The target was an ABM domain-containing protein from unclassified Nitrospirota.

Target sequence: MFAGFQTFECKQGKKFEMVMLWNSAILPELAKQSGCKGGLLLVDPESNKCMGIELWDDDVAASSFDTNGSFQKLAAKLTPVVTAPPERRQLQVMAQNVTQGT

Starting minibinder: SREEAEREIDKLEARFEDPFDRFLARALATLKGVDKLKRLREIWEKGGGDKRDEVIEALAQYLADEQGFDYEEALNYLRENADRLERVLKKAGQ

All structures and outcomes here are computed predictions, with no binding measurements behind them.

## Mutant 1: Q67T

Q67T was predicted to be damaging relative to the starting design, which remained the incumbent (the best design so far). Binder Q67, in helix 4, had no steady contact with the target, yet the mutant could not be docked with confidence. The contacts did not explain this, although β-branched threonine generally suits a helix less well than glutamine.

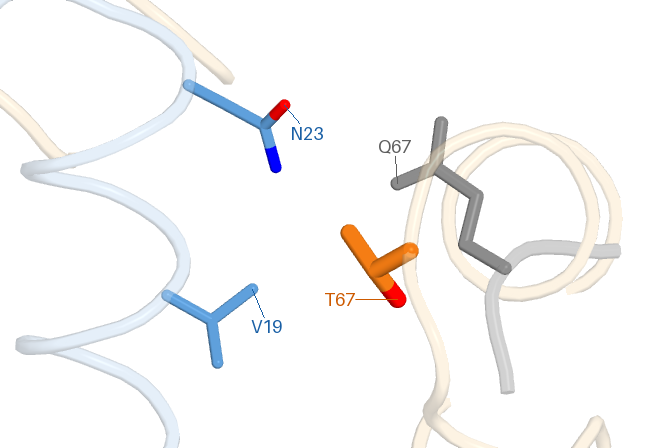
Q67T beside target V19 and N23, with the old side chain gray, the new one orange and target residues blue. In every panel, a dashed line is a polar contact in that particular model; the description keeps to bonds found in a majority of the models.

## Mutant 2: L24I+A74M

L24I+A74M was also predicted to be damaging and was dropped. Binder L24, in helix 2, had rested against target M20, and A74, in helix 5, against target F16. The mutant had no reliable placement. Both mutations kept hydrophobic character, so shape was a plausible cause, but neither could be singled out.

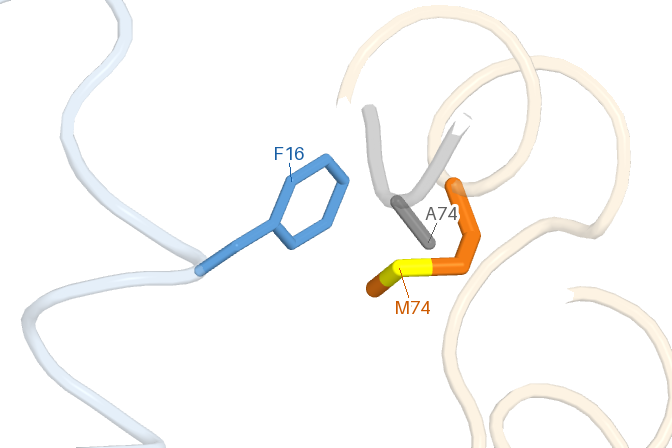
A74M with target F16.

## Mutant 3: F20E+G47F

For F20E+G47F, the prediction was severe damage, and the incumbent stood. Binder F20, in helix 2, had covered target E17, M20 and L21, while G47 lay in a loop with no steady target contact. No convincing complex emerged. Glutamate probably suited neither the greasy patch nor its acidic neighbour, though losing a loop glycine could also have disturbed the fold.

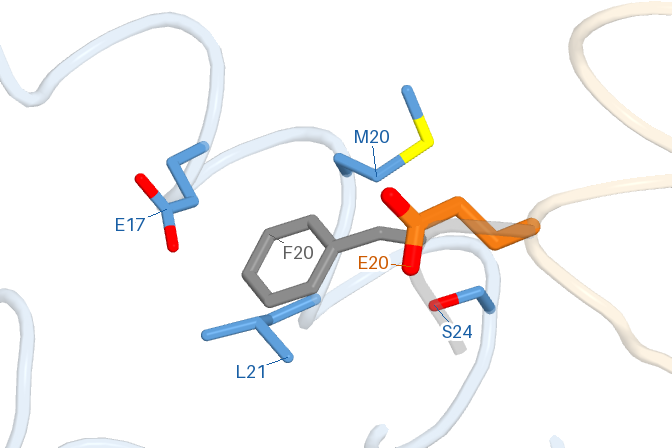
F20E with target E17, M20, L21 and S24.

## Mutant 4: F20Y+L63N

F20Y+L63N was predicted to be advantageous and became the incumbent. Binder Y20 kept the ring's contacts with target E17, M20 and L21 and added a hydrogen bond to E17. In helix 4, N63 touched target F16 as leucine had, and the binder's loop residue F69 picked up target K15. A hydroxyl seemed well suited to a ring beside an acid, but the two mutations' contributions could not be separated.

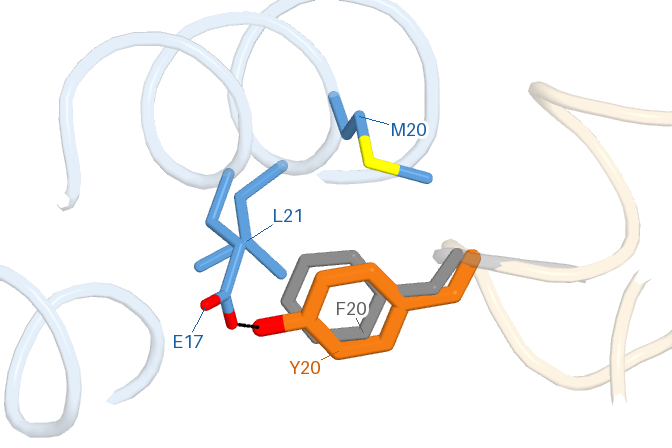
F20Y with target E17, M20 and L21.

## Mutant 5: D10A+A74V

D10A+A74V was predicted to be advantageous over that incumbent and replaced it. Binder position 10, in helix 1, had no steady target contact before or after. V74 kept alanine's contact with target F16, offering more nonpolar surface. Next door, binder E73 gained a contact with target K15 and a hydrogen bond to the F16 backbone. The bond from binder Y20 to target E17 disappeared, so the improvement did not need it. Valine may have seated helix 5 better, but D10A could have contributed.

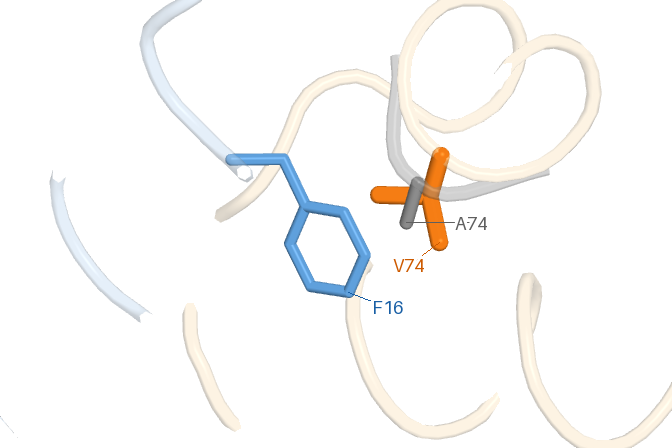
A74V with target F16.

## Mutant 6: F23D+E73I

F23D+E73I was predicted to be highly damaging and was discarded. Binder F23, in helix 2, had lain across target F16, M20 and N23. Binder E73 had touched target G13, K15 and F16 and hydrogen-bonded to the backbone of the latter two. The mutant's binding mode was uncertain. It put a charge in place of a hydrophobic ring and removed a hydrogen-bonding side chain, either of which might have sufficed.

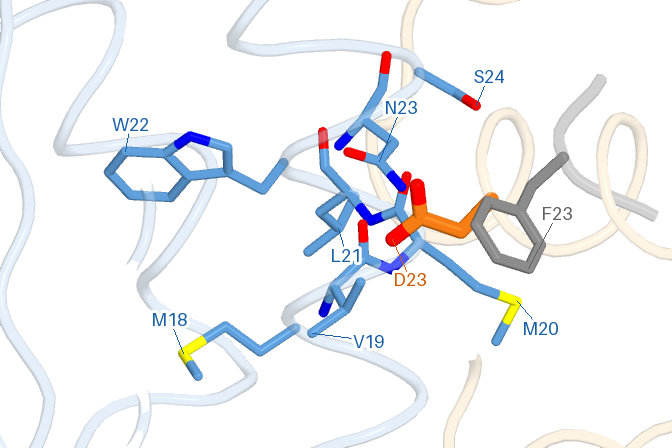
F23D laid onto the incumbent's pose, with target M18, V19, M20, L21, W22, N23 and S24.

## Mutant 7: Y20D+E73N

With Y20D+E73N, the predicted damage was again large, and nothing was carried forward. No trustworthy complex was obtained. Aspartate at binder position 20 offered little to replace the ring's cover of target M20 and L21, and risked repelling E17. Asparagine at binder position 73, shorter than glutamate and uncharged, may have been unable to maintain the bonds to the target backbone.

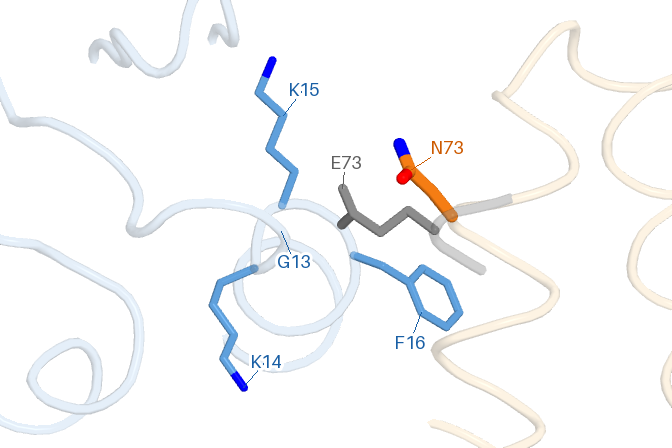
E73N laid onto the incumbent's pose, with target G13, K14, K15 and F16.

## Mutant 8: Y20R+R22H

Y20R+R22H proved strongly damaging in the prediction and was set aside. Binder R22, in helix 2, had touched target S24 and hydrogen-bonded to its backbone, a reach that histidine might lack. Arginine at binder position 20 could in principle pair with target E17, but it gave up tyrosine's ring. Without a dependable model of the complex, the cause remained open.

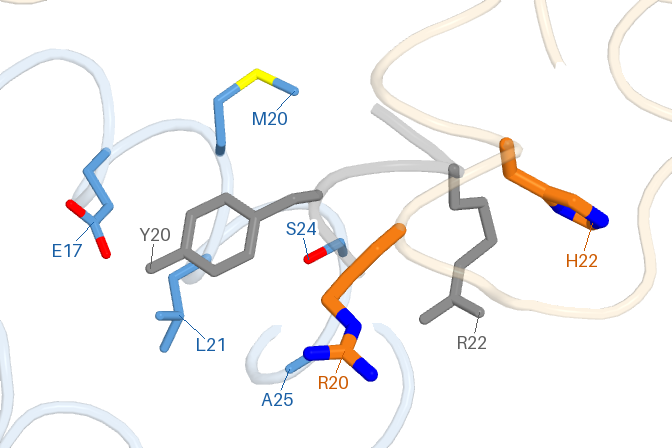
Y20R+R22H with target E17, M20, L21, S24 and A25.

## Mutant 9: Y20L+Y77T

Y20L+Y77T was predicted to be damaging, leaving the incumbent in place. The binder shifted on the target. Its L20 met target M20, N23 and S24, where tyrosine had met E17, M20 and L21. In helix 5, T77 kept target F16 and M20 but lost E17. Binder P19 moved from target L21, S24 and A25 to N23, L27 and P28. The two rings may together have held the binder in register.

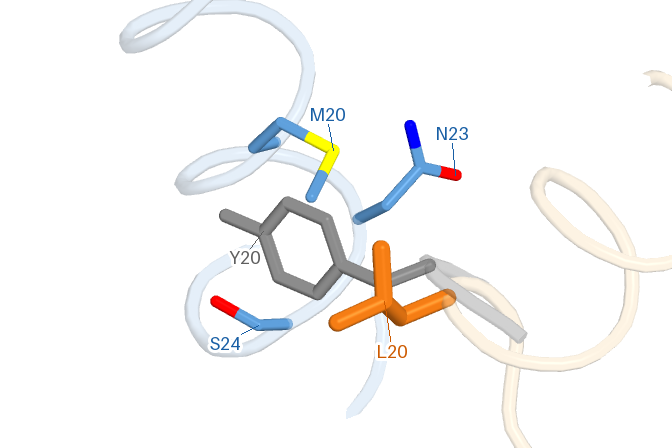
Y20L with target M20, N23 and S24, the old binder laid onto the new pose.

## Mutant 10: V74I

V74I alone was predicted to be severely damaging, and valine was kept. Binder V74 had sat against target F16, whereas the isoleucine mutant found no well-defined position on the target. The cost of a single methylene suggested a tight space, consistent with alanine and valine being accommodated and the earlier methionine mutant faring poorly.

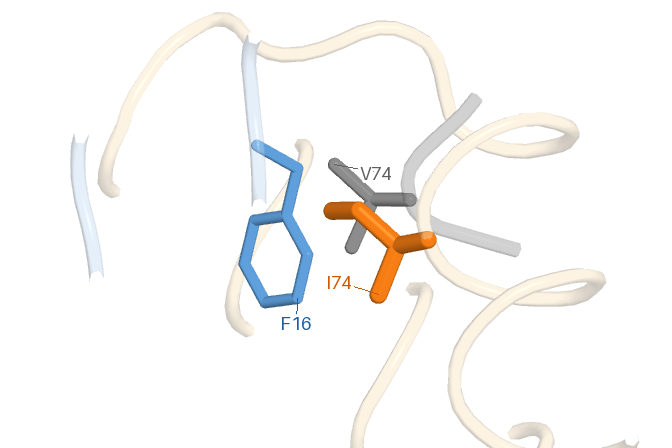
V74I with target F16.

## Mutant 11: P19E+E73Y

P19E+E73Y came out as highly damaging in the prediction and was not retained. Binder P19, in helix 2, had nestled against target L21, S24 and A25, a small uncharged patch with little to offer glutamate. Tyrosine at binder position 73 removed the carboxylate from beside the target's K15 and F16 backbone. The docking was too uncertain to show which mattered more.

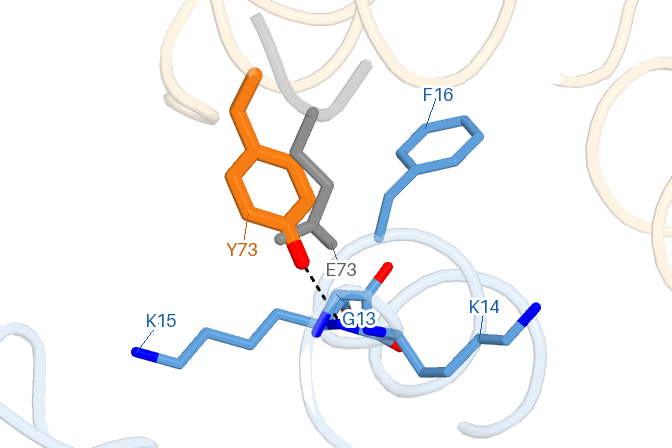
E73Y with target G13, K14, K15 and F16.

## Mutant 12: F69V

F69V was predicted to be strongly advantageous and became the incumbent. In the loop between binder helices 4 and 5, phenylalanine had contacted target F16 and V19, while valine contacted K15 and F16. Binder F23 and Q67 both gained contact with target V19. The smaller side chain probably made room for them to settle against the target helix. As the only mutation, it could take the credit.

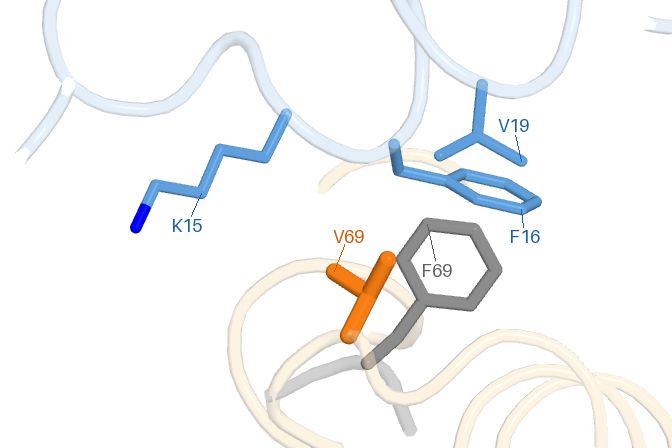
F69V with target K15, F16 and V19.

## Mutant 13: E73T

E73T was predicted to be very damaging against the new incumbent, so glutamate stayed. Binder E73 had touched target G13 and K15 and hydrogen-bonded to the backbone of K15 and F16. Threonine made no steady contact, and binder F23 also lost target V19. Glutamate's length and charge probably let it cap the exposed amides at the start of the target helix. That would also fit the poor results of the paired mutants carrying isoleucine, asparagine or tyrosine here.

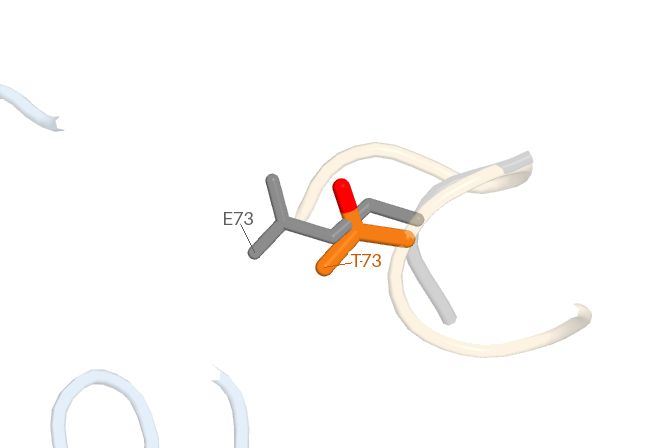
E73T, with the old binder laid onto the new pose and no target residue close enough to be drawn.

## Mutant 14: P19K+Q67W

For P19K+Q67W, heavy damage was predicted, and the incumbent held. The mutant could not be placed reliably. Lysine replaced the compact binder proline facing target L21, S24 and A25, while tryptophan replaced the glutamine that now touched target V19. Either larger side chain might have crowded its site.

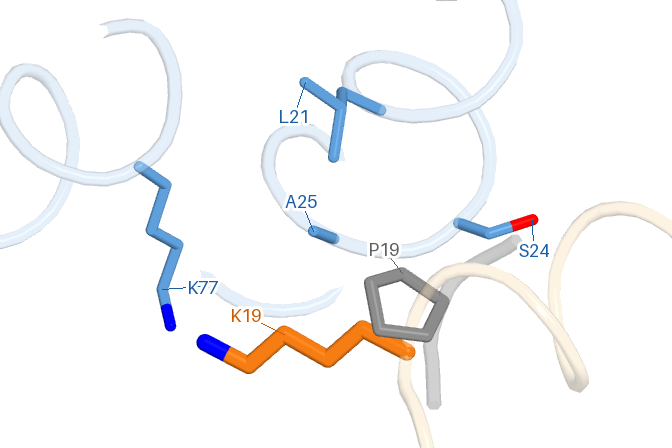
P19K laid onto the incumbent's pose, with target L21, S24, A25 and K77.

## Mutant 15: Y20E+N63F

Y20E+N63F was predicted to be severely damaging and was dropped, with no credible bound arrangement. As in earlier mutants, an acid replaced the binder ring over target E17, M20 and L21. Phenylalanine at binder position 63 may also have been too bulky beside target F16, which both leucine and asparagine had contacted.

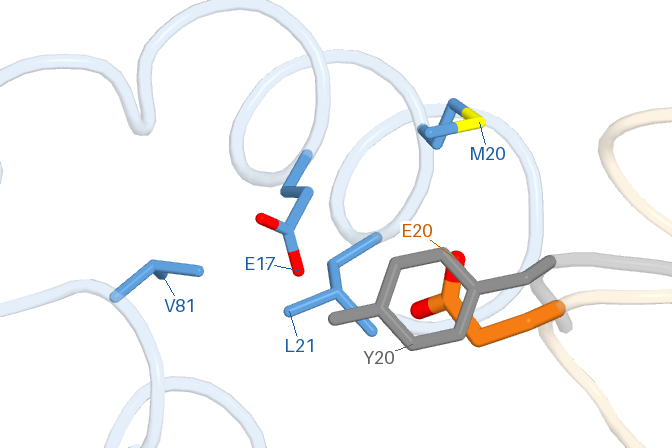
Y20E laid onto the incumbent's pose, with target E17, M20, L21 and V81.

## Mutant 16: F23M

F23M by itself was predicted to be highly damaging, so phenylalanine remained. Binder F23 had spanned target F16, V19, M20 and N23, with its backbone hydrogen-bonded to S24. Methionine instead met target E17, M20 and L21. Binder P19 lost its patch, while binder E13 reached target S24 and binder R26 reached target M20 and N23. These new contacts did not compensate. Hydrophobicity alone seemed insufficient without the flat, rigid ring.

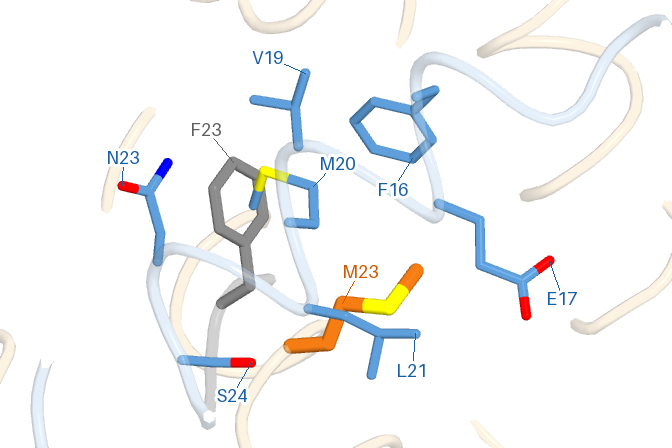
F23M with target F16, E17, V19, M20, L21, N23 and S24.

## Mutant 17: F23W+L24A

In F23W+L24A, the predicted effect was strongly damaging, and neither mutation was kept. Binder W23 retained target F16 and M20 but lost V19, N23 and the bond to S24. Binder A24 no longer reached target M20. Elsewhere, binder N63 lost target F16 and V69 lost target K15. The larger ring may have propped the surfaces apart, although the shortened leucine could share the blame.

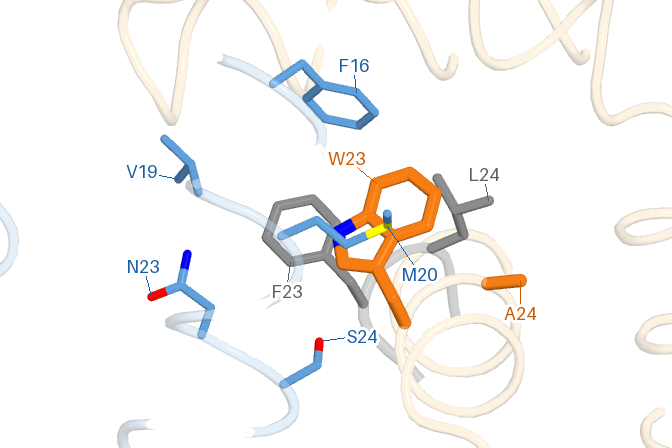
F23W+L24A with target F16, V19, M20, N23 and S24.

## Mutant 18: R22L+Y77K

R22L+Y77K was predicted to be very damaging, and the incumbent was unchanged. The complex was not modelled with confidence. Leucine's side chain could not reproduce binder R22's hydrogen bond to the target S24 backbone. Lysine offered a charge near target E17 but probably covered F16 and M20 less well than binder Y77. The two effects were not separable.

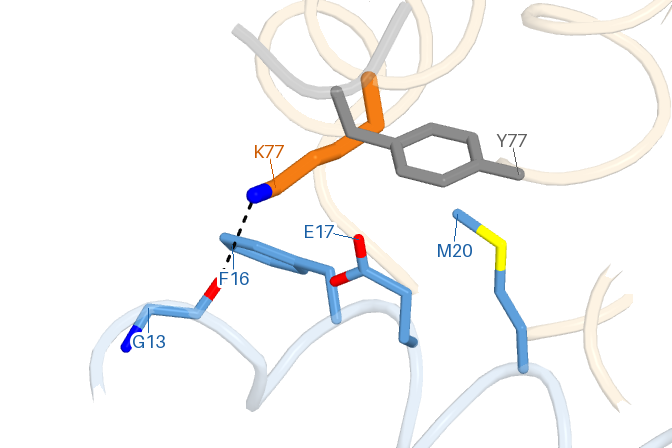
Y77K with target G13, F16, E17 and M20.

## The best design

Mutant 12, carrying D10A+F20Y+L63N+F69V+A74V, was the overall best. It was predicted to be far better than the start, and its interface was modelled with confidence.

Final sequence: SREEAEREIAKLEARFEDPYDRFLARALATLKGVDKLKRLREIWEKGGGDKRDEVIEALAQYNADEQGVDYEEVLNYLRENADRLERVLKKAGQ

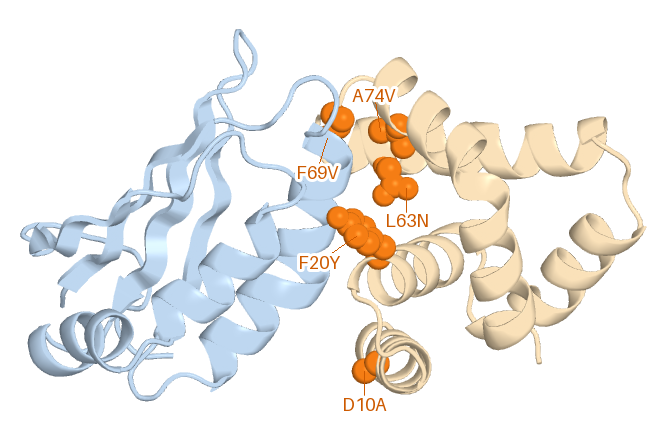
The final complex, with the target pale blue, the binder pale orange and side chains that differ from the start as orange spheres.

## What the target wants

The predictions favored a close fit around the target helix from K15 to A25, centred on F16 and M20. On the binder, they favored phenylalanine at position 23 across this nonpolar face and a long, acidic glutamate at 73 bonding to the target's K15 and F16 backbone. Modest side chains did best around target F16: valine at binder positions 69 and 74, and asparagine at 63. Single mutations supported the choices at 23, 69 and 73, as well as valine over isoleucine at 74 and glutamine over threonine at 67.

Evidence for the rest came only from paired mutations. It favored aromatic rings at binder positions 20 and 77 over target E17 and M20, leucine at 24 against M20, compact proline at 19 against L21, S24 and A25, and arginine at 22 bonding to the S24 backbone.

The predictions argued against charged replacements for the binder's interface rings or P19, against bulky side chains at 63, 69 or 74, and against giving up E73. Even conservative hydrophobic swaps could be costly, while the one large single-step gain came from making a side chain smaller.